Side-chain preferences of a nanobody designed against a bacterial ferredoxin

The target is a bacterial ferredoxin with the sequence: MRCHDKHVLMCTGPRCTENGATAEEMFRLLGQAIDACDGLRAKRTRTHCFAVCKQGPIMAVYPDGVWYRNVDATAIRRIVSEHLSGGCPVEPLVFHRLGVGDIEPEAAS

The binder is a nanobody that starts as: QVQLQESGGGLVQAGGSLRLSCAASGNISSFINDGWYRQAPGKEREFVAAINNKGRTDYADSVKGRFTISRDNAKNTVYLQMNSLKPEDTAVYYCASDFPEYWGQGTQVTVSS

The target site is mostly helical, comprising residues between Glu25 and Ala36, the loop residues Cys37 and Asp38, and a second stretch bearing Ala73, Ile76 and Arg77. Numbering is sequential along each chain, and residues are the binder's unless assigned to the target. All structures and outcomes are computational predictions, with no experimental measurement behind them. Each design is made from, and compared with, the best so far, called the working design.

The first design combines Asn33Gln in the CDR1 loop with Ala50Val in CDR2 and ranks worse than the start. Originally, Asn33 grazes target Leu29 and Gln32, and Ala50 grazes target Arg28 and Gln32. The larger replacements may crowd this helix, but the variant cannot be placed reliably, so contacts offer no explanation.

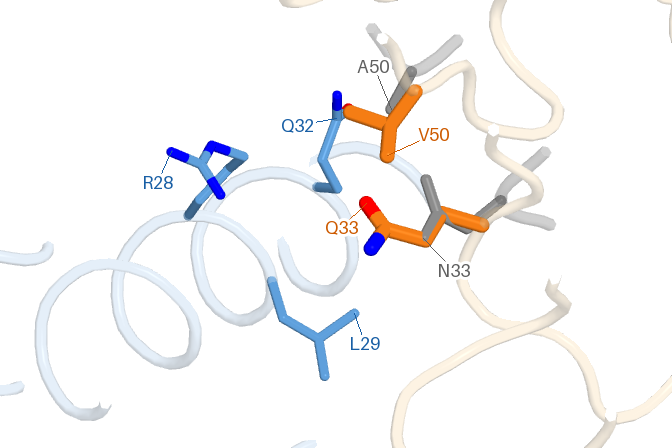
Asn33Gln and Ala50Val with target Arg28, Leu29 and Gln32, showing old side chains in gray, new ones in orange and target residues in blue. The close-ups each come from a single predicted structure, whose polar contacts are dashed; only those that persist from model to model count as bonds in the text.

Ala50Asp alone is superior by the score and becomes the working design. Where alanine hardly reaches the helix, aspartate forms a salt bridge with target Arg28 and lies against target Gln32, hydrogen bonding to it. A short carboxylate appears well suited to this pairing of a positive charge and an amide. Elsewhere, Phe99 gains contact with target Ala73.

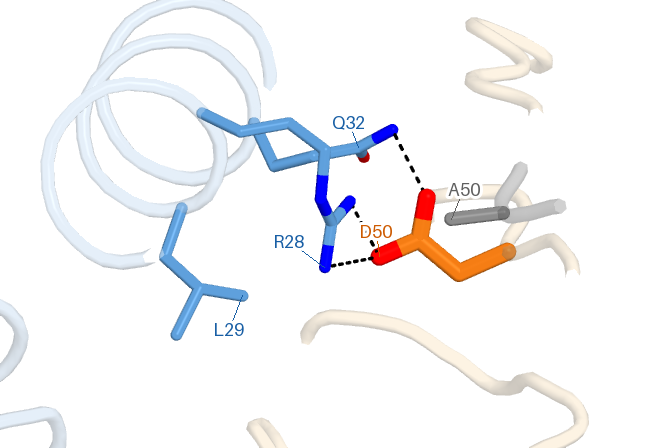
Ala50Asp with target Arg28, Leu29 and Gln32.

Lys54Arg with Arg56Ser, both in CDR2, ranks worse. Arg54 retains lysine's salt bridge to target Asp38 and adds a hydrogen bond to the backbone of target Asp35. Ser56 removes a positive charge near target Arg44 but gives up packing against target Gly31, Gln32 and Asp35. That loss may outweigh the gains, although neither mutation is isolated.

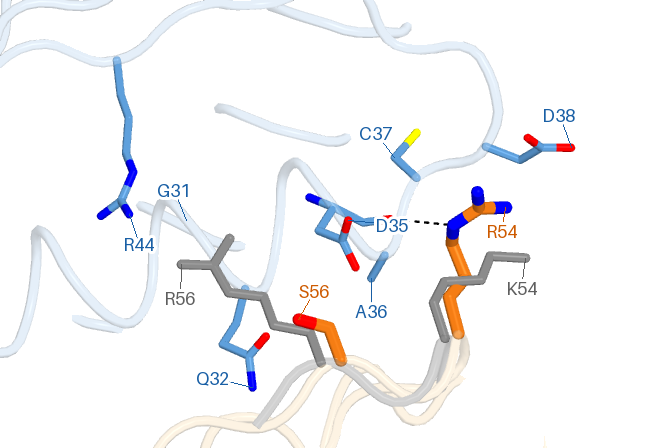
Lys54Arg and Arg56Ser with target Gln32, Asp35, Asp38 and Arg44.

Pairing Asn53Lys in CDR2 with Phe99Leu in CDR3 gives a design that ranks better, and both are carried forward. Position 53 rests on target Ala36 before and after. Leu99 keeps phenylalanine's contacts with target Leu29, Ala33, Ile76 and Arg77, though not Ala73, while Ile32 gains contact with target Ala33. Leucine may fit this largely nonpolar patch more comfortably, but the credit cannot be divided.

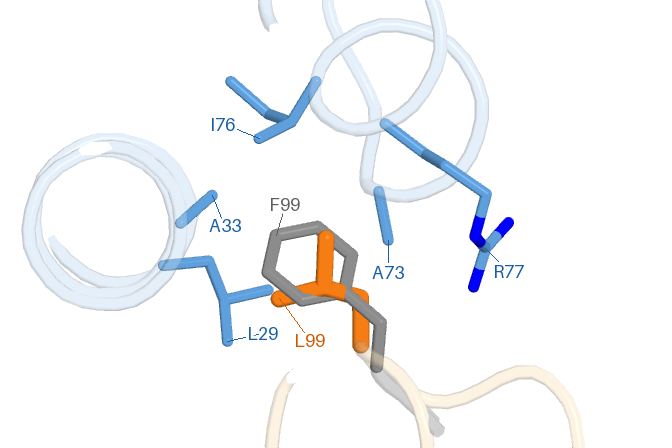
Phe99Leu with target Leu29, Ala33, Ala73, Ile76 and Arg77.

Asn33Phe in CDR1 is inferior by the score. The ring turns a marginal contact with target Leu29 into packing, but Phe47 leaves target Glu25 and Arg56 loses a hydrogen bond to target Gln32. Added bulk here seems to disturb other parts of the interface.

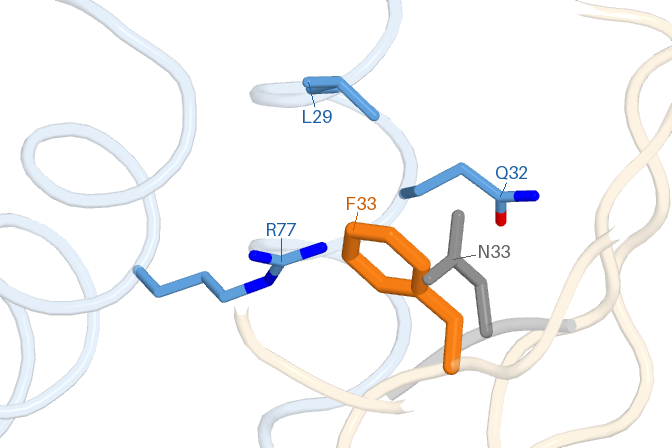
Asn33Phe with target Leu29, Gln32 and Arg77.

With Thr57Pro in CDR2 and Pro100Leu in CDR3, the nanobody ranks better, and both join the working design. Pro57 only brushes target Gln32, where threonine had no lasting contact. Leu100 replaces a faint contact with target Arg77 by packing against target Leu29 and Ala73, and Arg56 gains a salt bridge to target Asp35. Wider coverage of the nonpolar patch is a plausible cause, although either proline change could also reshape its loop.

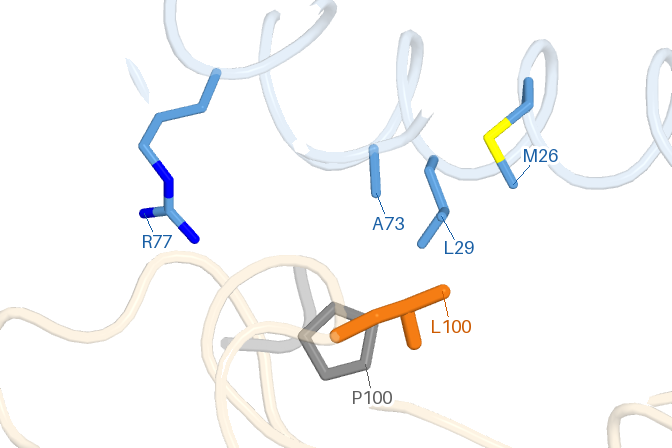
Pro100Leu with target Met26, Leu29, Ala73 and Arg77.

The CDR2 mutations Asp50Trp and Ile51Thr together rank far worse. Tryptophan spreads over target Glu25, Arg28, Leu29 and Gln32 but forfeits aspartate's salt bridge and hydrogen bond, and framework Tyr37 loses its hydrogen bond to target Arg28. Position 51 remains peripheral. Broader packing apparently cannot replace the polar interactions.

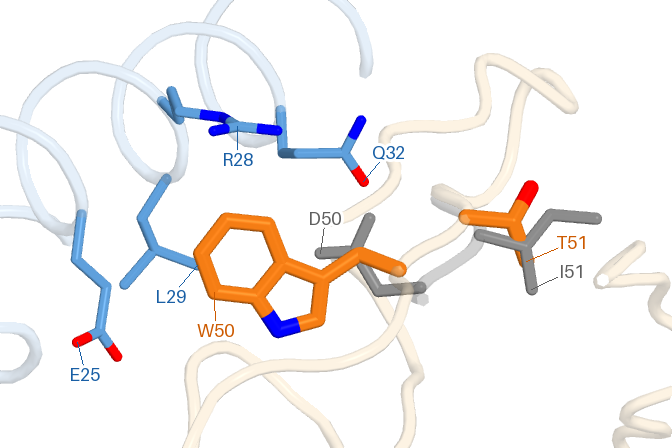
Asp50Trp and Ile51Thr with target Glu25, Arg28, Leu29 and Gln32.

Ile51Glu with Asp98Asn leaves the ranking essentially unchanged and is not retained. Either residue at 51 merely skims target Gln32. In CDR3, Asn98 keeps the backbone hydrogen bond to target Arg77 but loses the salt bridge. That charge pair may be dispensable, or new hydrogen bonds from Arg56 to target Gly31 and Gln32 may compensate.

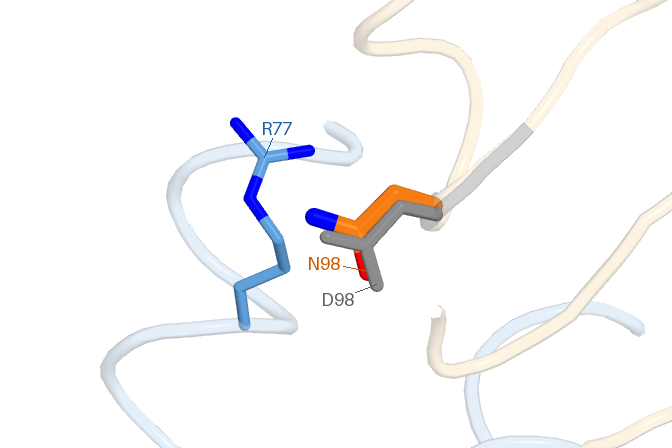
Asp98Asn with target Arg77.

Glu101Arg in CDR3 ranks about level with the working design, which stays in place. A salt bridge to target Arg77 gives way to packing against it, despite the like charges. Tolerance of this reversal suggests that the bridge contributes little, or that packing offsets its loss.

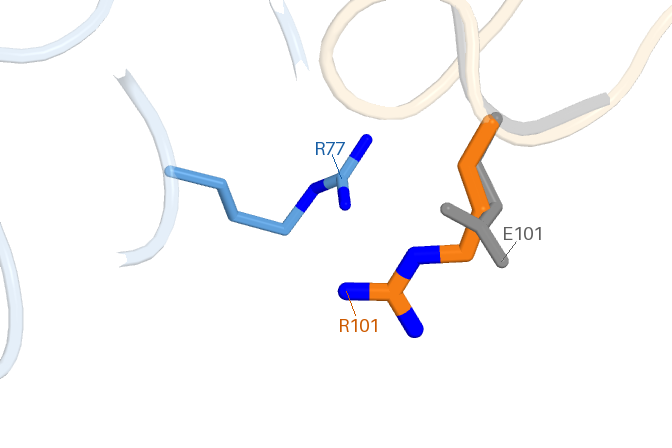
Glu101Arg with target Arg77.

Ile32Val in CDR1 is comparable by the score and is not adopted. Both side chains sit against target Ala33, so isoleucine's extra carbon appears to add little.

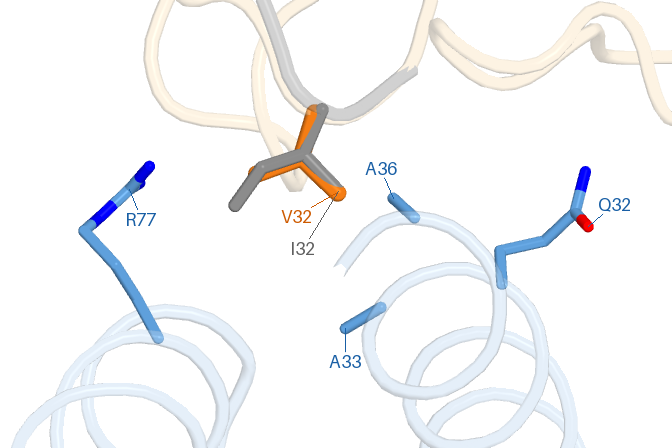
Ile32Val with target Gln32, Ala33, Ala36 and Arg77.

A design carrying Asp58Glu and Leu99Arg is far inferior by the score. Beforehand, Asp58 in CDR2 forms a salt bridge with target Arg28 and Leu99 occupies the nonpolar patch. No dependable arrangement emerges for the variant, so its contacts are unknown. Burying a charge among target Leu29, Ala33 and Ile76 would probably be costly, but the longer acid at 58 may also matter.

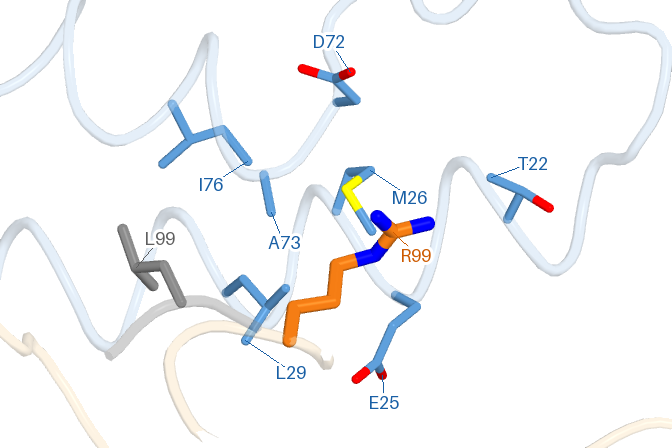
Leu99Arg, overlaid on the working design's placement, with target Glu25, Met26, Leu29, Ala73 and Ile76.

Asp98Glu with Leu99Tyr ranks far worse. Glu98 keeps its charge yet loses both the salt bridge and the backbone hydrogen bond to target Arg77. Tyr99 reaches target Ala73 but leaves target Leu29. The larger side chains may together unseat CDR3.

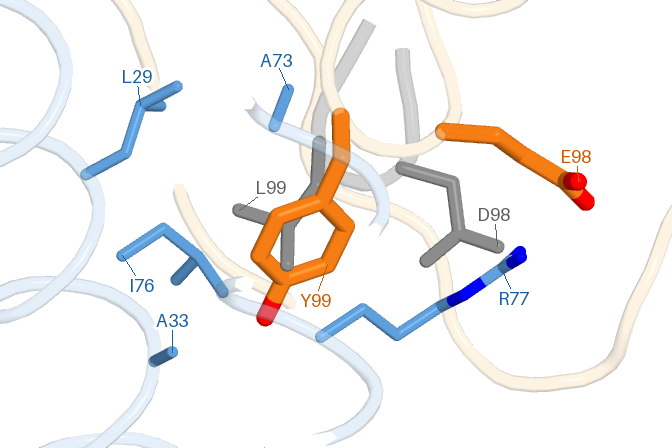
Asp98Glu and Leu99Tyr with target Leu29, Ala33, Ala73, Ile76 and Arg77.

Asp50Ala and Leu99Phe restore starting residues, and the result is far inferior by the score. Alanine loses the salt bridge to target Arg28 and the hydrogen bond to target Gln32, and the bridge from Asp58 to that arginine also disappears. Phe99, like tyrosine, trades target Leu29 for target Ala73. The outcome agrees with the earlier gain from Asp50, though both reversions may contribute.

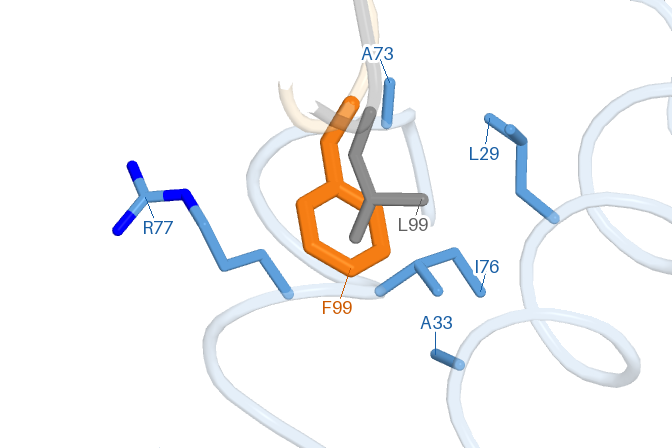
Leu99Phe with target Leu29, Ala33, Ala73, Ile76 and Arg77.

Combining Pro57Gln with Asp58Ser yields a design that ranks worse. Gln57 lacks even proline's slight contact, and Ser58 cannot maintain the salt bridge to target Arg28. Framework Tyr37 and Phe47 also stop packing against target Glu25. The missing acid is a likely factor, alongside any loosening of the loop without proline.

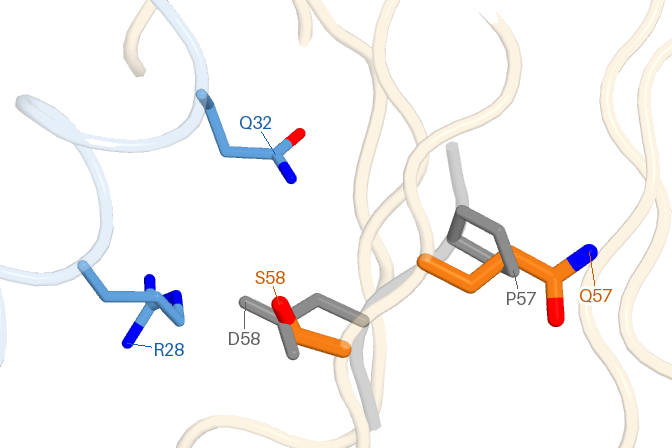
Pro57Gln and Asp58Ser with target Arg28 and Gln32.

Asp50Arg with Asp98Asn is far inferior by the score. The mutations remove acids that paired with target Arg28 and Arg77, and the new complex is too uncertain for contacts to be assigned. Because Asp98Asn was tolerated alongside Ile51Glu, suspicion falls on the long, positive Arg50, which would face target Arg28.

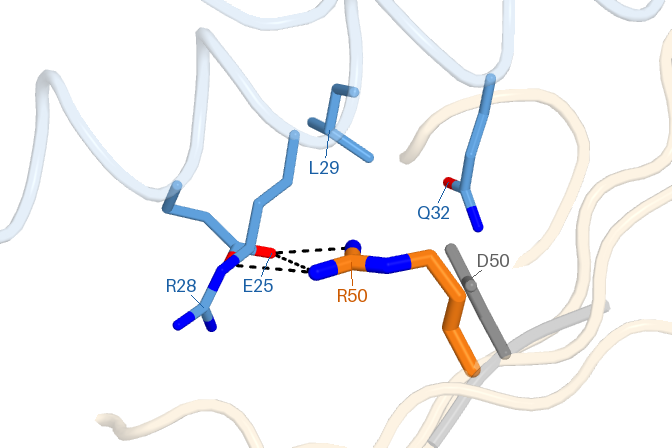
Asp50Arg with target Glu25, Arg28, Leu29 and Gln32.

When Asp50Tyr accompanies Lys54Arg, the design ranks far worse. Tyr50 still lies against target Gln32 but lacks aspartate's polar interactions. The binder shifts, and Tyr37 loses its hold on target Glu25. New salt bridges from Arg54 to target Asp35 and from Arg45 to target Glu25 seem insufficient to compensate.

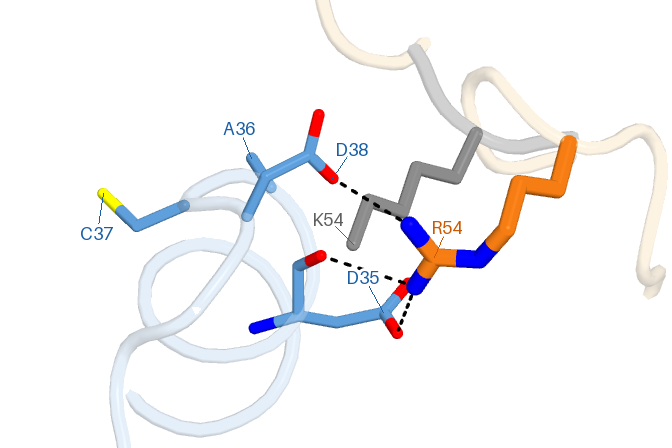
Lys54Arg with target Asp35, Ala36, Cys37 and Asp38.

The best design overall carries Ala50Asp, Asn53Lys, Thr57Pro, Phe99Leu and Pro100Leu. It ranks far better than the start, and its interface is predicted with moderate confidence.

Its sequence is: QVQLQESGGGLVQAGGSLRLSCAASGNISSFINDGWYRQAPGKEREFVADINKKGRPDYADSVKGRFTISRDNAKNTVYLQMNSLKPEDTAVYYCASDLLEYWGQGTQVTVSS

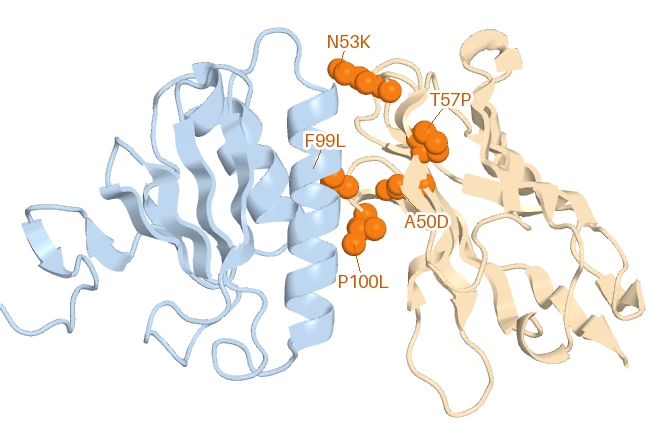
The final complex, with the target in pale blue, the binder in pale orange and side chains that differ from the start as orange spheres.

The predictions favor a binder that meets target Arg28 with short acids and the nonpolar patch with aliphatic side chains. Aspartate at 50, engaging target Arg28 and Gln32, has the clearest support, being the only gain made by a lone mutation. Paired mutations suggest keeping aspartate at 58 and leucines at 99 and 100, the leucines together covering target Leu29, Ala33, Ala73 and Ile76. Around these, Tyr37 and Phe47 meet target Glu25 and Arg28, while positive Lys54 and Arg56 pair with target Asp38 and Asp35, respectively. Individual salt bridges to target Arg77 appear less important. The predictions disfavor larger residues at binder position 33, and designs that put an aromatic or arginine side chain at 50 or 99, even when these make new contacts.